An arginine on a loop marked one edge of the site on the target, a phospholipase D-like domain-containing protein from Pseudomonadota. Beside it, strands rich in leucine and valine formed a hydrophobic face bordered by a helix.

Target sequence: DNYLVASPRAYNPAGVLDSQAELSRLLADAKRRVRVQVMDYAPLSFGPERSRPFYAVIDNALRSAAARGVQIELMVANWNTKKPDIAWLKSLALVPNVQIKVVTIPPASRGFIPFAQVIHSKLMTIDDEIAWVGTSNWTGGYLDNSRNLELVLHSAAMSGRLDRLYQQLWDSVYAEPLKLDYDY

Starting minibinder, 67 residues: MASKIGKQLRAFIKELDKSLDYNPEDLRKYKDEYIYEINDFFKQLKEIFKDSNSEELFEIIDKVIKR

In silico complex, binder last:
């Protein structure tokens, strides 16, 4: 079954499920593998740098999935390695079953790489069965506090298509493993 | 089939219009950016999924957005 979800909860019309709640549920139901690409990931909301509220809903769901044995692959943009976000990315990368790669694609090469179309997308695949594609990054302030939408597609064909594009970027020279001992 | 997503997308866009009526100066700025980003988002998805039996889905989405 294919459906649309939206955020934030307070502005959702009847018949449209909440993006944050559904993302958490999808991750809780994952059995084997979750692949995620976003431009920004952090368990922190918008706010002044030293007082950004803790936003753990999605981070908890990812860590719980990994603890159940689900393989987690996360690609983030190279600007996501700024403080304080880098500390949280490194913490997540320490969790068994979690692999994080940092993606850098020069603007000049964007139109010549088949997977370049997905570099600005926020997407997830689960268990070769589910494709999630949307407008929201995975930080607080998006899923819980700004107008965004996502499609949830229960389709092996669409999930498979996203998986192939994801794999091409993941294996490319543009995606490098997060370096735990490197001072970004 | 894809009619659920069409109904949901129509409801979402209607709620954006309603929010614009409540506080039009700020929401007009956000709505214009959102509509542009949403169109671009679905254009990218259409290209990504074009070989995945997706034509009906994106025809419905296009109809809703181009209202």
């Amino acid at each position: 079954d294919n459906y649309l979800v939206a955020s934030p909860r307070a502005y959702n019309p009847a018949g449209v499920l909440d993006s944050q709640a559904e993302l958490s549920r999808l991750l809780a139901d994952a059995k084997r593998r979750v692949r995620v690409q976003v431009m920004d990931y952090a368990p922190l909301s918008f706010g002044p740098e030293r007082s950004r509220p803790f936003y753990a809903v999605i981070d908890n769901a990812l860590r719980s999935a990994a603890a159940r044995g689900v393989q987690i692959e996360l690609m983030v943009a190279n600007w996501n390695t700024k403080k304080p976000d880098i500390a949280w990315l490194k913490s997540l990368a320490l969790v068994p079953n979690v692999q994080i790669k940092v993606v850098t694609i020069p603007p000049a090469s964007r139109g010549f790489i088949p997977f370049a179309q997905v570099i600005h997308s926020k997407l997830m695949t689960i268990d070769d069965e589910i494709a999630w594609v949307g407008t929201s990054n995975w930080t607080g302030g998006y899923l819980d506090n700004s107008r965004n939408l996502e499609l949830v597609l229960h389709s092996a064909a669409m999930s498979g298509r996203l998986d192939r594009l994801y794999q091409q970027l993941w294996d490319s020279v543009y995606a490098e493993p997060l370096k735990l001992d490197y001072d970004y | 089939m894809a009619s659920k997503i069409g109904k949901q997308l129509r409801a979402f866009i209607k709620e954006l219009d309603k929010s614009l009526d409540y506080n039009p100066e700020d929401l007009r700025k956000y709505k214009d950016e959102y509509i542009y980003e949403i169109n671009d988002f679905f254009k990218q998805l259409k290209e990504i999924f074009k070989d995945s039996n997706s034509e009906e889905l994106f025809e419905i989405i296009d109809k809703v957005i181009k209202r």

All structures and binding effects described here were computed, and none was measured.

The binder's first helix ran from target D1 to that arginine, R147, while its second crossed the strands to reach target M158 and L162. Each variant combined several replacements in the running best binder, so explanations involving any single one are inferences.

## Variant 1

The replacements were Q to M at position 8, A to E at 11, L to Y at 57 and I to R at 61. Binder Q8 had hydrogen-bonded to the backbone of target L4 and G15, A11 had touched target P13, and the others had grazed hydrophobic residues. The variant was predicted to lose much of its affinity. No reliable complex emerged, perhaps because methionine could not reproduce the hydrogen bonds and new charges faced nonpolar surfaces.

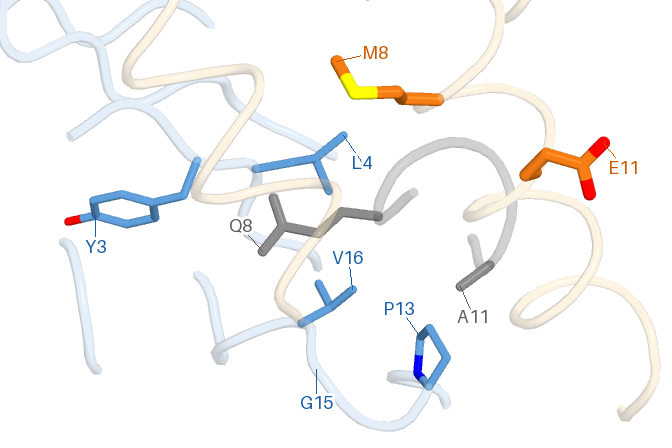
Q to M at 8 and A to E at 11, overlaid on the earlier pose, with old side chains gray, new ones orange and target L4, P13 and G15 blue. Dashes in these pictures mark polar contacts in a single prediction; the text follows the consensus of the predictions, so the two can differ.

## Variant 2

This variant changed F to Y at position 12, L to M at 45 and F to V at 49, where contacts had included target L149, V133 and M158, respectively. The predicted effect was to weaken binding greatly. The binder could not be placed with confidence; a buried hydroxyl at 12 or underfilling at 49 may have contributed.

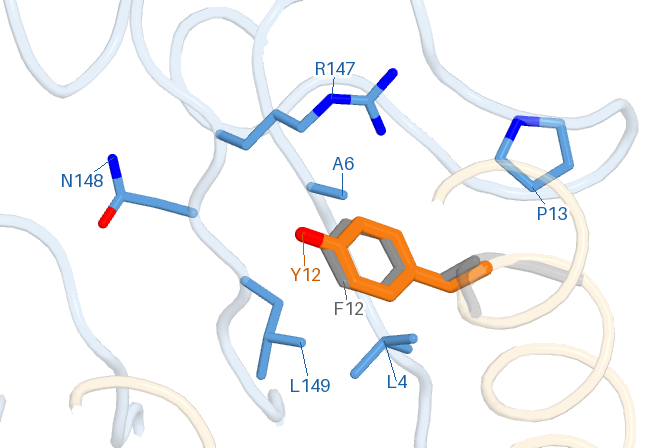
F to Y at 12, beside target A6, N148 and L149.

## Variant 3

Next came K to R at position 4, N to E at 23 and D to K at 40. Only binder K4 had made steady contacts, a salt bridge to target D1 and packing against target Y3. Against the running best, this was predicted to be a better binder, and all three replacements were carried forward. Binder R4 kept both interactions, and distant packing changed a little, leaving the gain without a clear explanation.

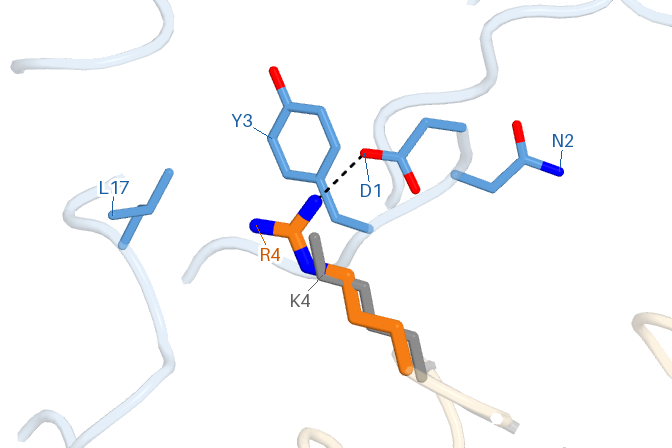
K to R at 4, beside target D1 and Y3.

## Variant 4

The replacements were Q to A at position 8, Q to E at 44, F to H at 49 and L to I at 57. Binder Q8 had bonded to the target backbone, F49 and L57 had met target M158, and Q44 had lacked a steady partner. In brief, the prediction was far worse. No dependable pose remained, plausibly because both hydrogen bonding and hydrophobic packing suffered.

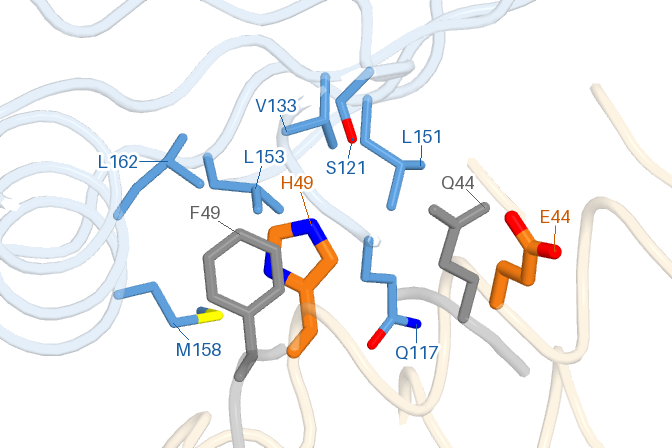
F to H at 49 and Q to E at 44, overlaid on the earlier pose near target V133, M158 and L162.

## Variant 5

This variant combined A to S at position 11, E to Y at 15, F to L at 41 and K to N at 50. Binder A11 and E15 had touched target P13, and F41 had covered target G134, T135 and L149. The running best was predicted to remain much the better binder. The pose moved, binder L41 lost target L149, and S11 disengaged. A flat ring probably suited the surface over the glycine better than branched leucine.

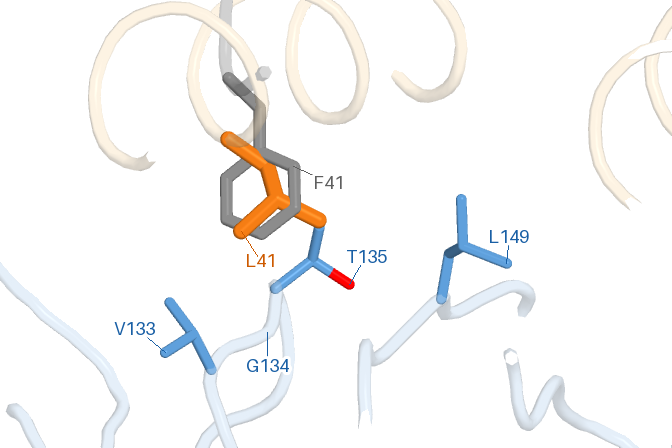
F to L at 41, beside target G134, T135 and L149.

## Variant 6

The replacements were M to G at position 1, D to Y at 26 and Q to I at 44. Only binder M1 had held a steady contact, with target D1. The variant was expected to lose affinity. Binder Y26 reached target F46 and N145, and I44 met target V133, but in the altered pose binder I38, F42 and L45 lost central packing, which may have mattered more.

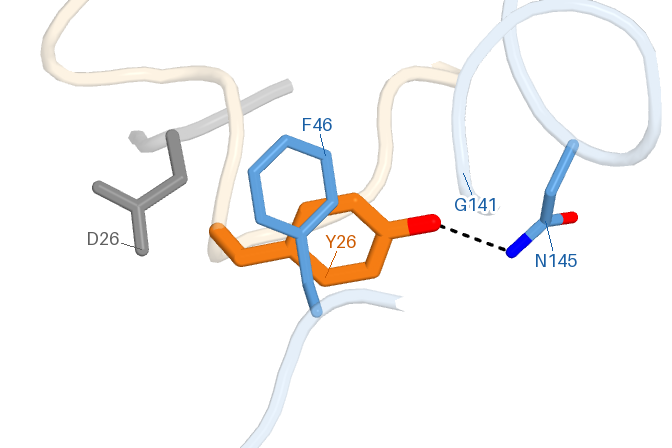
D to Y at 26 near target F46, G141 and N145, with the old binder overlaid on the new pose.

## Variant 7

Next came I to L at position 5, D to Y at 26, Y to S at 30 and D to E at 32. Only binder I5 had steadily engaged the target, at N2, Y3 and L151. The computed effect was to strengthen binding, and all four were carried forward. Binder L5 exchanged target N2 for L4, which binder F12 now also touched; the other new residues made no lasting contact. Leucine's branching, farther from the backbone, may have fitted the strand better.

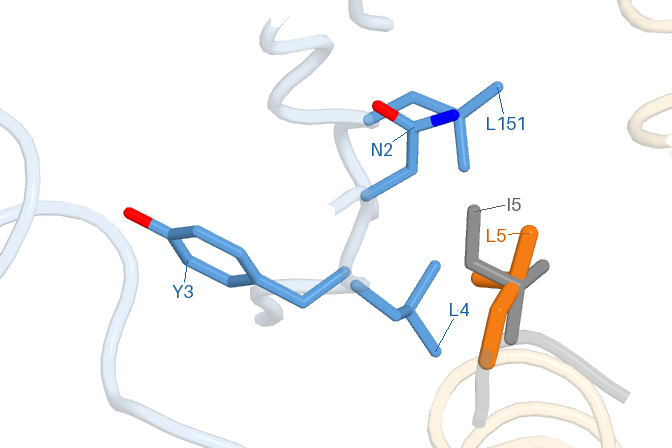
I to L at 5, beside target Y3, L4 and L151.

## Variant 8

This variant changed L to Y at position 16, S to N at 19, K to Q at 29 and Y to I at 34. Binder L16 and Y34 had rested against target R147, which S19 had grazed. Compared with the running best, it was predicted to be a far poorer binder. Binder Q29 bonded to the backbone of target R147, but Y16 scarcely reached that residue. The pose shifted and packing on target L151 and L162 was lost, suggesting that changes at the edge had disturbed the hydrophobic face.

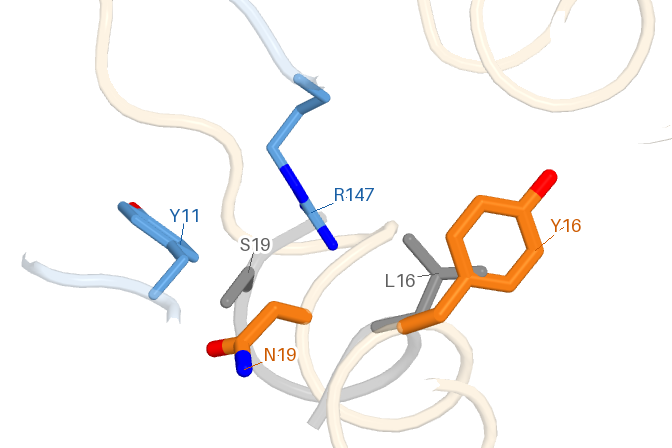
S to N at 19 and L to Y at 16, beside target Y11 and R147.

## Variant 9

The replacements were Q to V at position 8, E to Y at 15, F to V at 41 and S to E at 52, where partners had included target L4, P13, L149 and A157, respectively. The computed verdict was much worse. Binder E52 formed a salt bridge with target R161, but the pose moved, V8 lacked the backbone bonds, and V41 retained only target G134. Valine was probably too short at both positions.

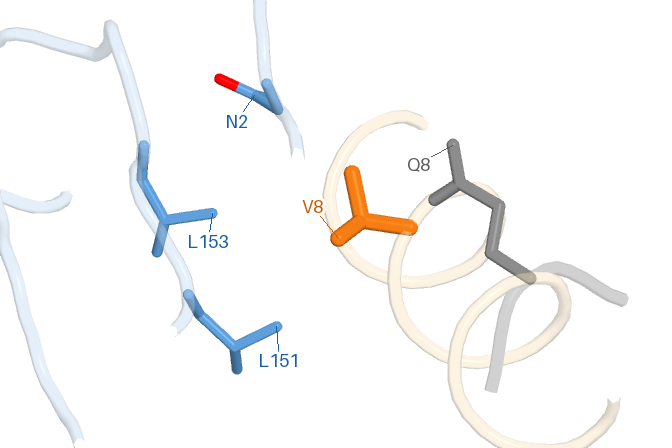
Q to V at 8 near target N2, L151 and L153, with the old binder overlaid on the new pose.

## Variant 10

This variant combined L to A at position 5, S to N at 19, Y to N at 34 and L to A at 57. The leucines had covered target L4, L151, L153 and M158, while the others had adjoined target R147. The running best was expected to stay the better binder. The alanines lost all three target leucines, and binder N34 only brushed the arginine, consistent with too little buried surface.

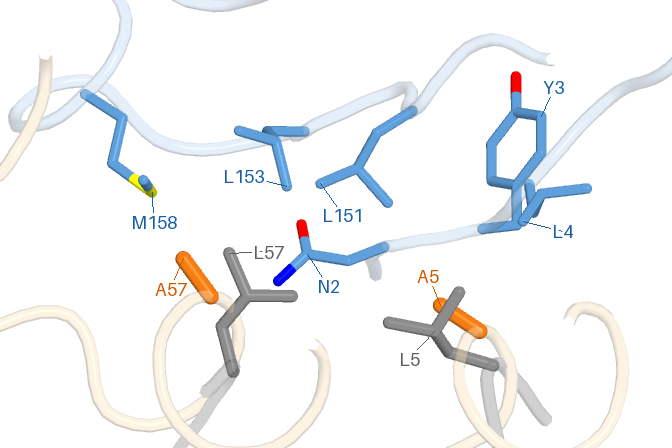
L to A at 5 and 57, beside target L4, L151, L153 and M158.

## Variant 11

Next came E to R at position 23, F to L at 49 and I to L at 61. Binder F49 had nestled among target L153, M158, R161 and L162; the others had made glancing contacts. The variant was predicted to keep roughly the affinity of the running best and was not adopted. Binder L49 still met target M158 and L162, suggesting that an aromatic ring was dispensable here.

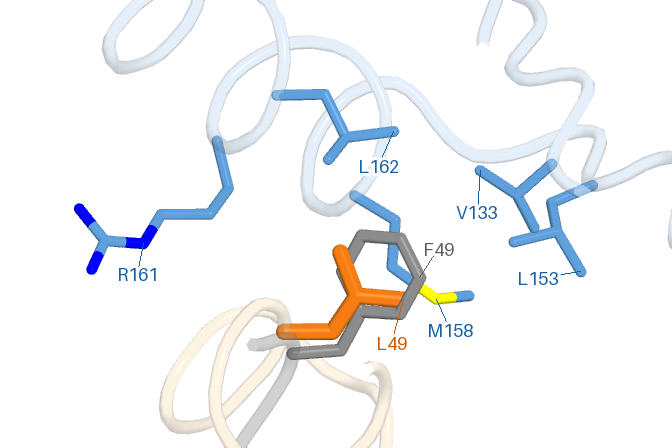
F to L at 49, beside target L153, M158 and L162.

## Variant 12

The replacements were S to T at position 19, E to Q at 23, F to Y at 41 and S to P at 52. The first two sites had skimmed target R147, F41 had covered the strands, and S52 had touched target A157 and M158. The modelled effect was to weaken binding. Binder T19 and Y41 gained hydrogen bonds, to target R147 and the V133 backbone, while P52 lost contact. Those bonds may not have repaid the cost of burying hydroxyls or constraining the loop.

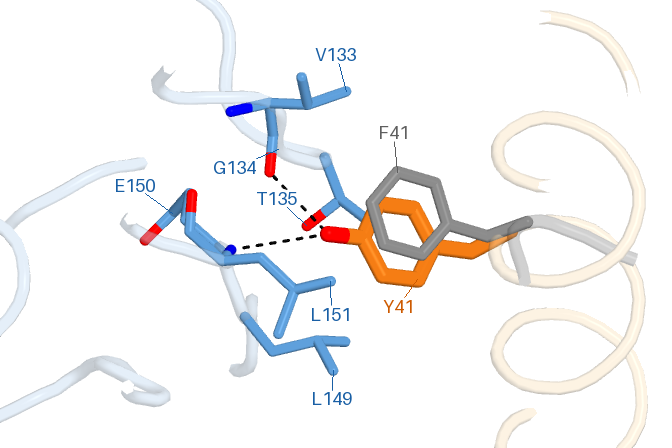
F to Y at 41, beside target V133, G134 and L149.

## Variant 13

This variant changed A to S at position 11, F to K at 12, E to R at 23 and F to Q at 49. Binder F12 had lain against target L4, A6, R147 and L149, and F49 against the target helix. Relative to the running best, it was predicted to bind far more poorly. No credible pose was found, probably because polar groups now faced two hydrophobic patches.

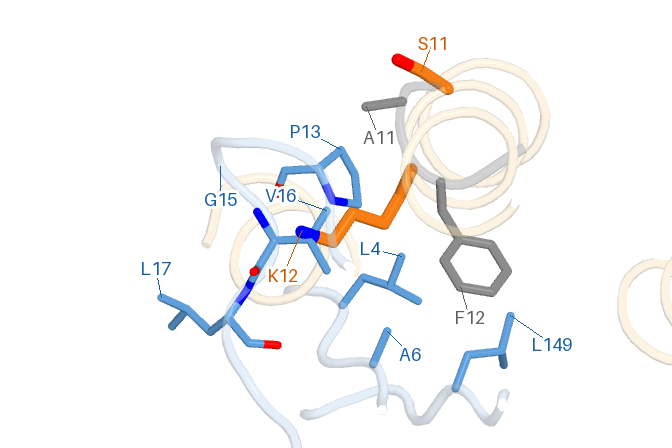
F to K at 12 and A to S at 11, overlaid on the earlier pose near target L4, A6, P13 and L149.

## Variant 14

The replacements were F to N at position 12, E to R at 15, Y to I at 22 and F to W at 49. The phenylalanines had occupied those same patches, with binder E15 on target P13 and Y22 near target Y11. In short, predicted binding was far worse. In a displaced pose, binder W49 still met the target helix, but N12 only grazed target V16. The vacated patch was a likely cause, though tryptophan's bulk may have contributed.

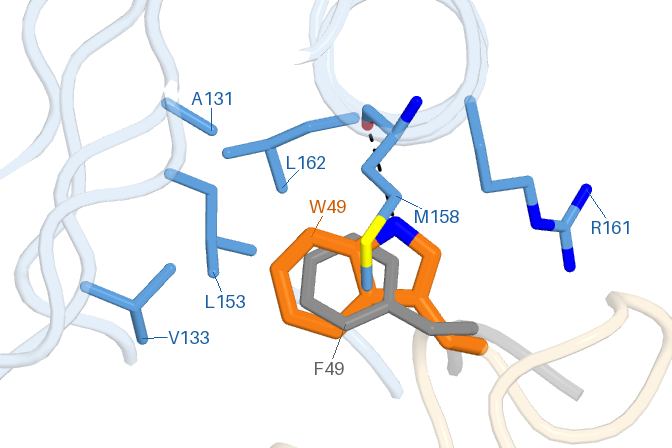
F to W at 49, beside target V133, L153, M158 and R161.

## Variant 15

This variant combined F to L at position 12, E to R at 15 and F to H at 49, previously against target L149, P13 and L153, respectively. The running best was predicted to remain the stronger binder by far. Binder R15 and H49 bonded to the target backbone, but L12 lost target R147 and L149, and H49 lost target L153. The new bonds apparently could not replace that packing.

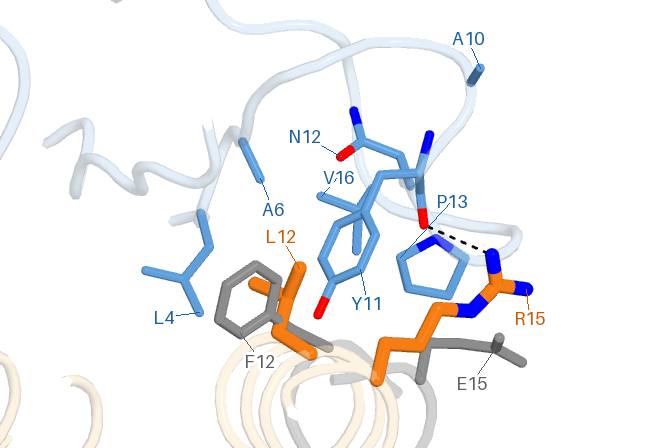
F to L at 12 and E to R at 15, beside target L4, A6, Y11 and P13.

## Variant 16

The replacements were R to Y at position 4, A to F at 11, L to Y at 16 and F to H at 49, where partners had included target D1, P13, R147 and M158, respectively. The variant was expected to lose affinity sharply. Its placement was uncertain, possibly reflecting the missing salt bridge, crowding along the first helix and polarity at 49.

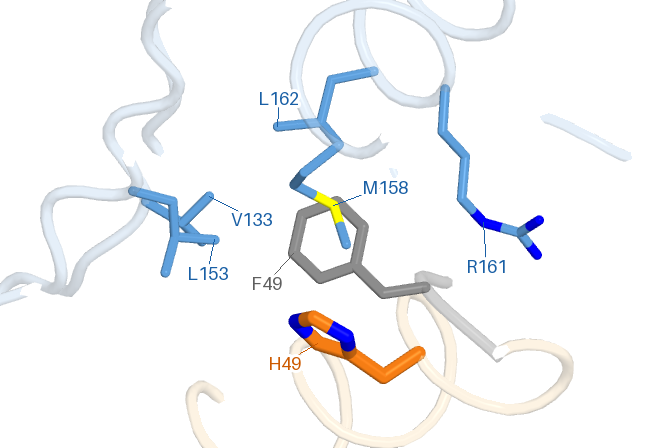
F to H at 49, beside target L153, M158 and L162.

## What the predictions favored

Variant 7, which inherited the replacements of variant 3, was the best overall and was predicted to bind far better than the start, with a confidently modelled interface.

Final sequence: MASRLGKQLRAFIKELDKSLDYEPEYLRKSKEEYIYEINKFFKQLKEIFKDSNSEELFEIIDKVIKR

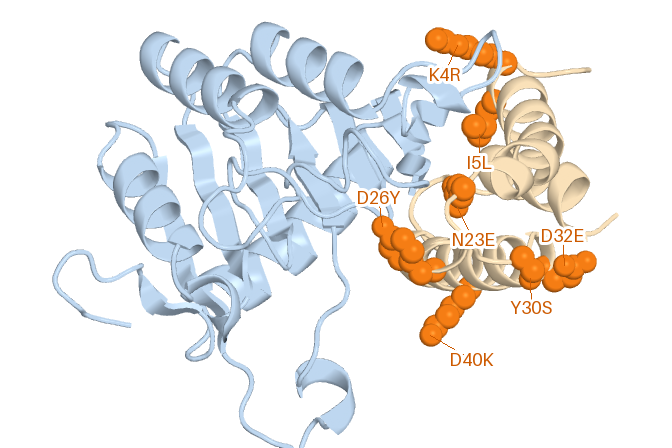
The final complex, with the target pale blue, the binder pale orange and side chains differing from the start as orange spheres.

The predictions favored continuous hydrophobic cover of the target's strands: phenylalanine at binder positions 12 and 41, both touching target L149, and leucine at 5 and 57. Position 49 accepted phenylalanine or leucine against the target helix. Around this core, the favored binder had Q8 bonding to the target backbone, a positive residue at 4 for target D1, a small A11 beside target P13, and L16 and Y34 against target R147.

With the caveat that no replacement was tested alone, the predictions argued against polar residues at 12 or 49, shrinking 5, 12, 41 or 57, removing the amide at 8, and trading central packing for extra hydrogen bonds at the rim.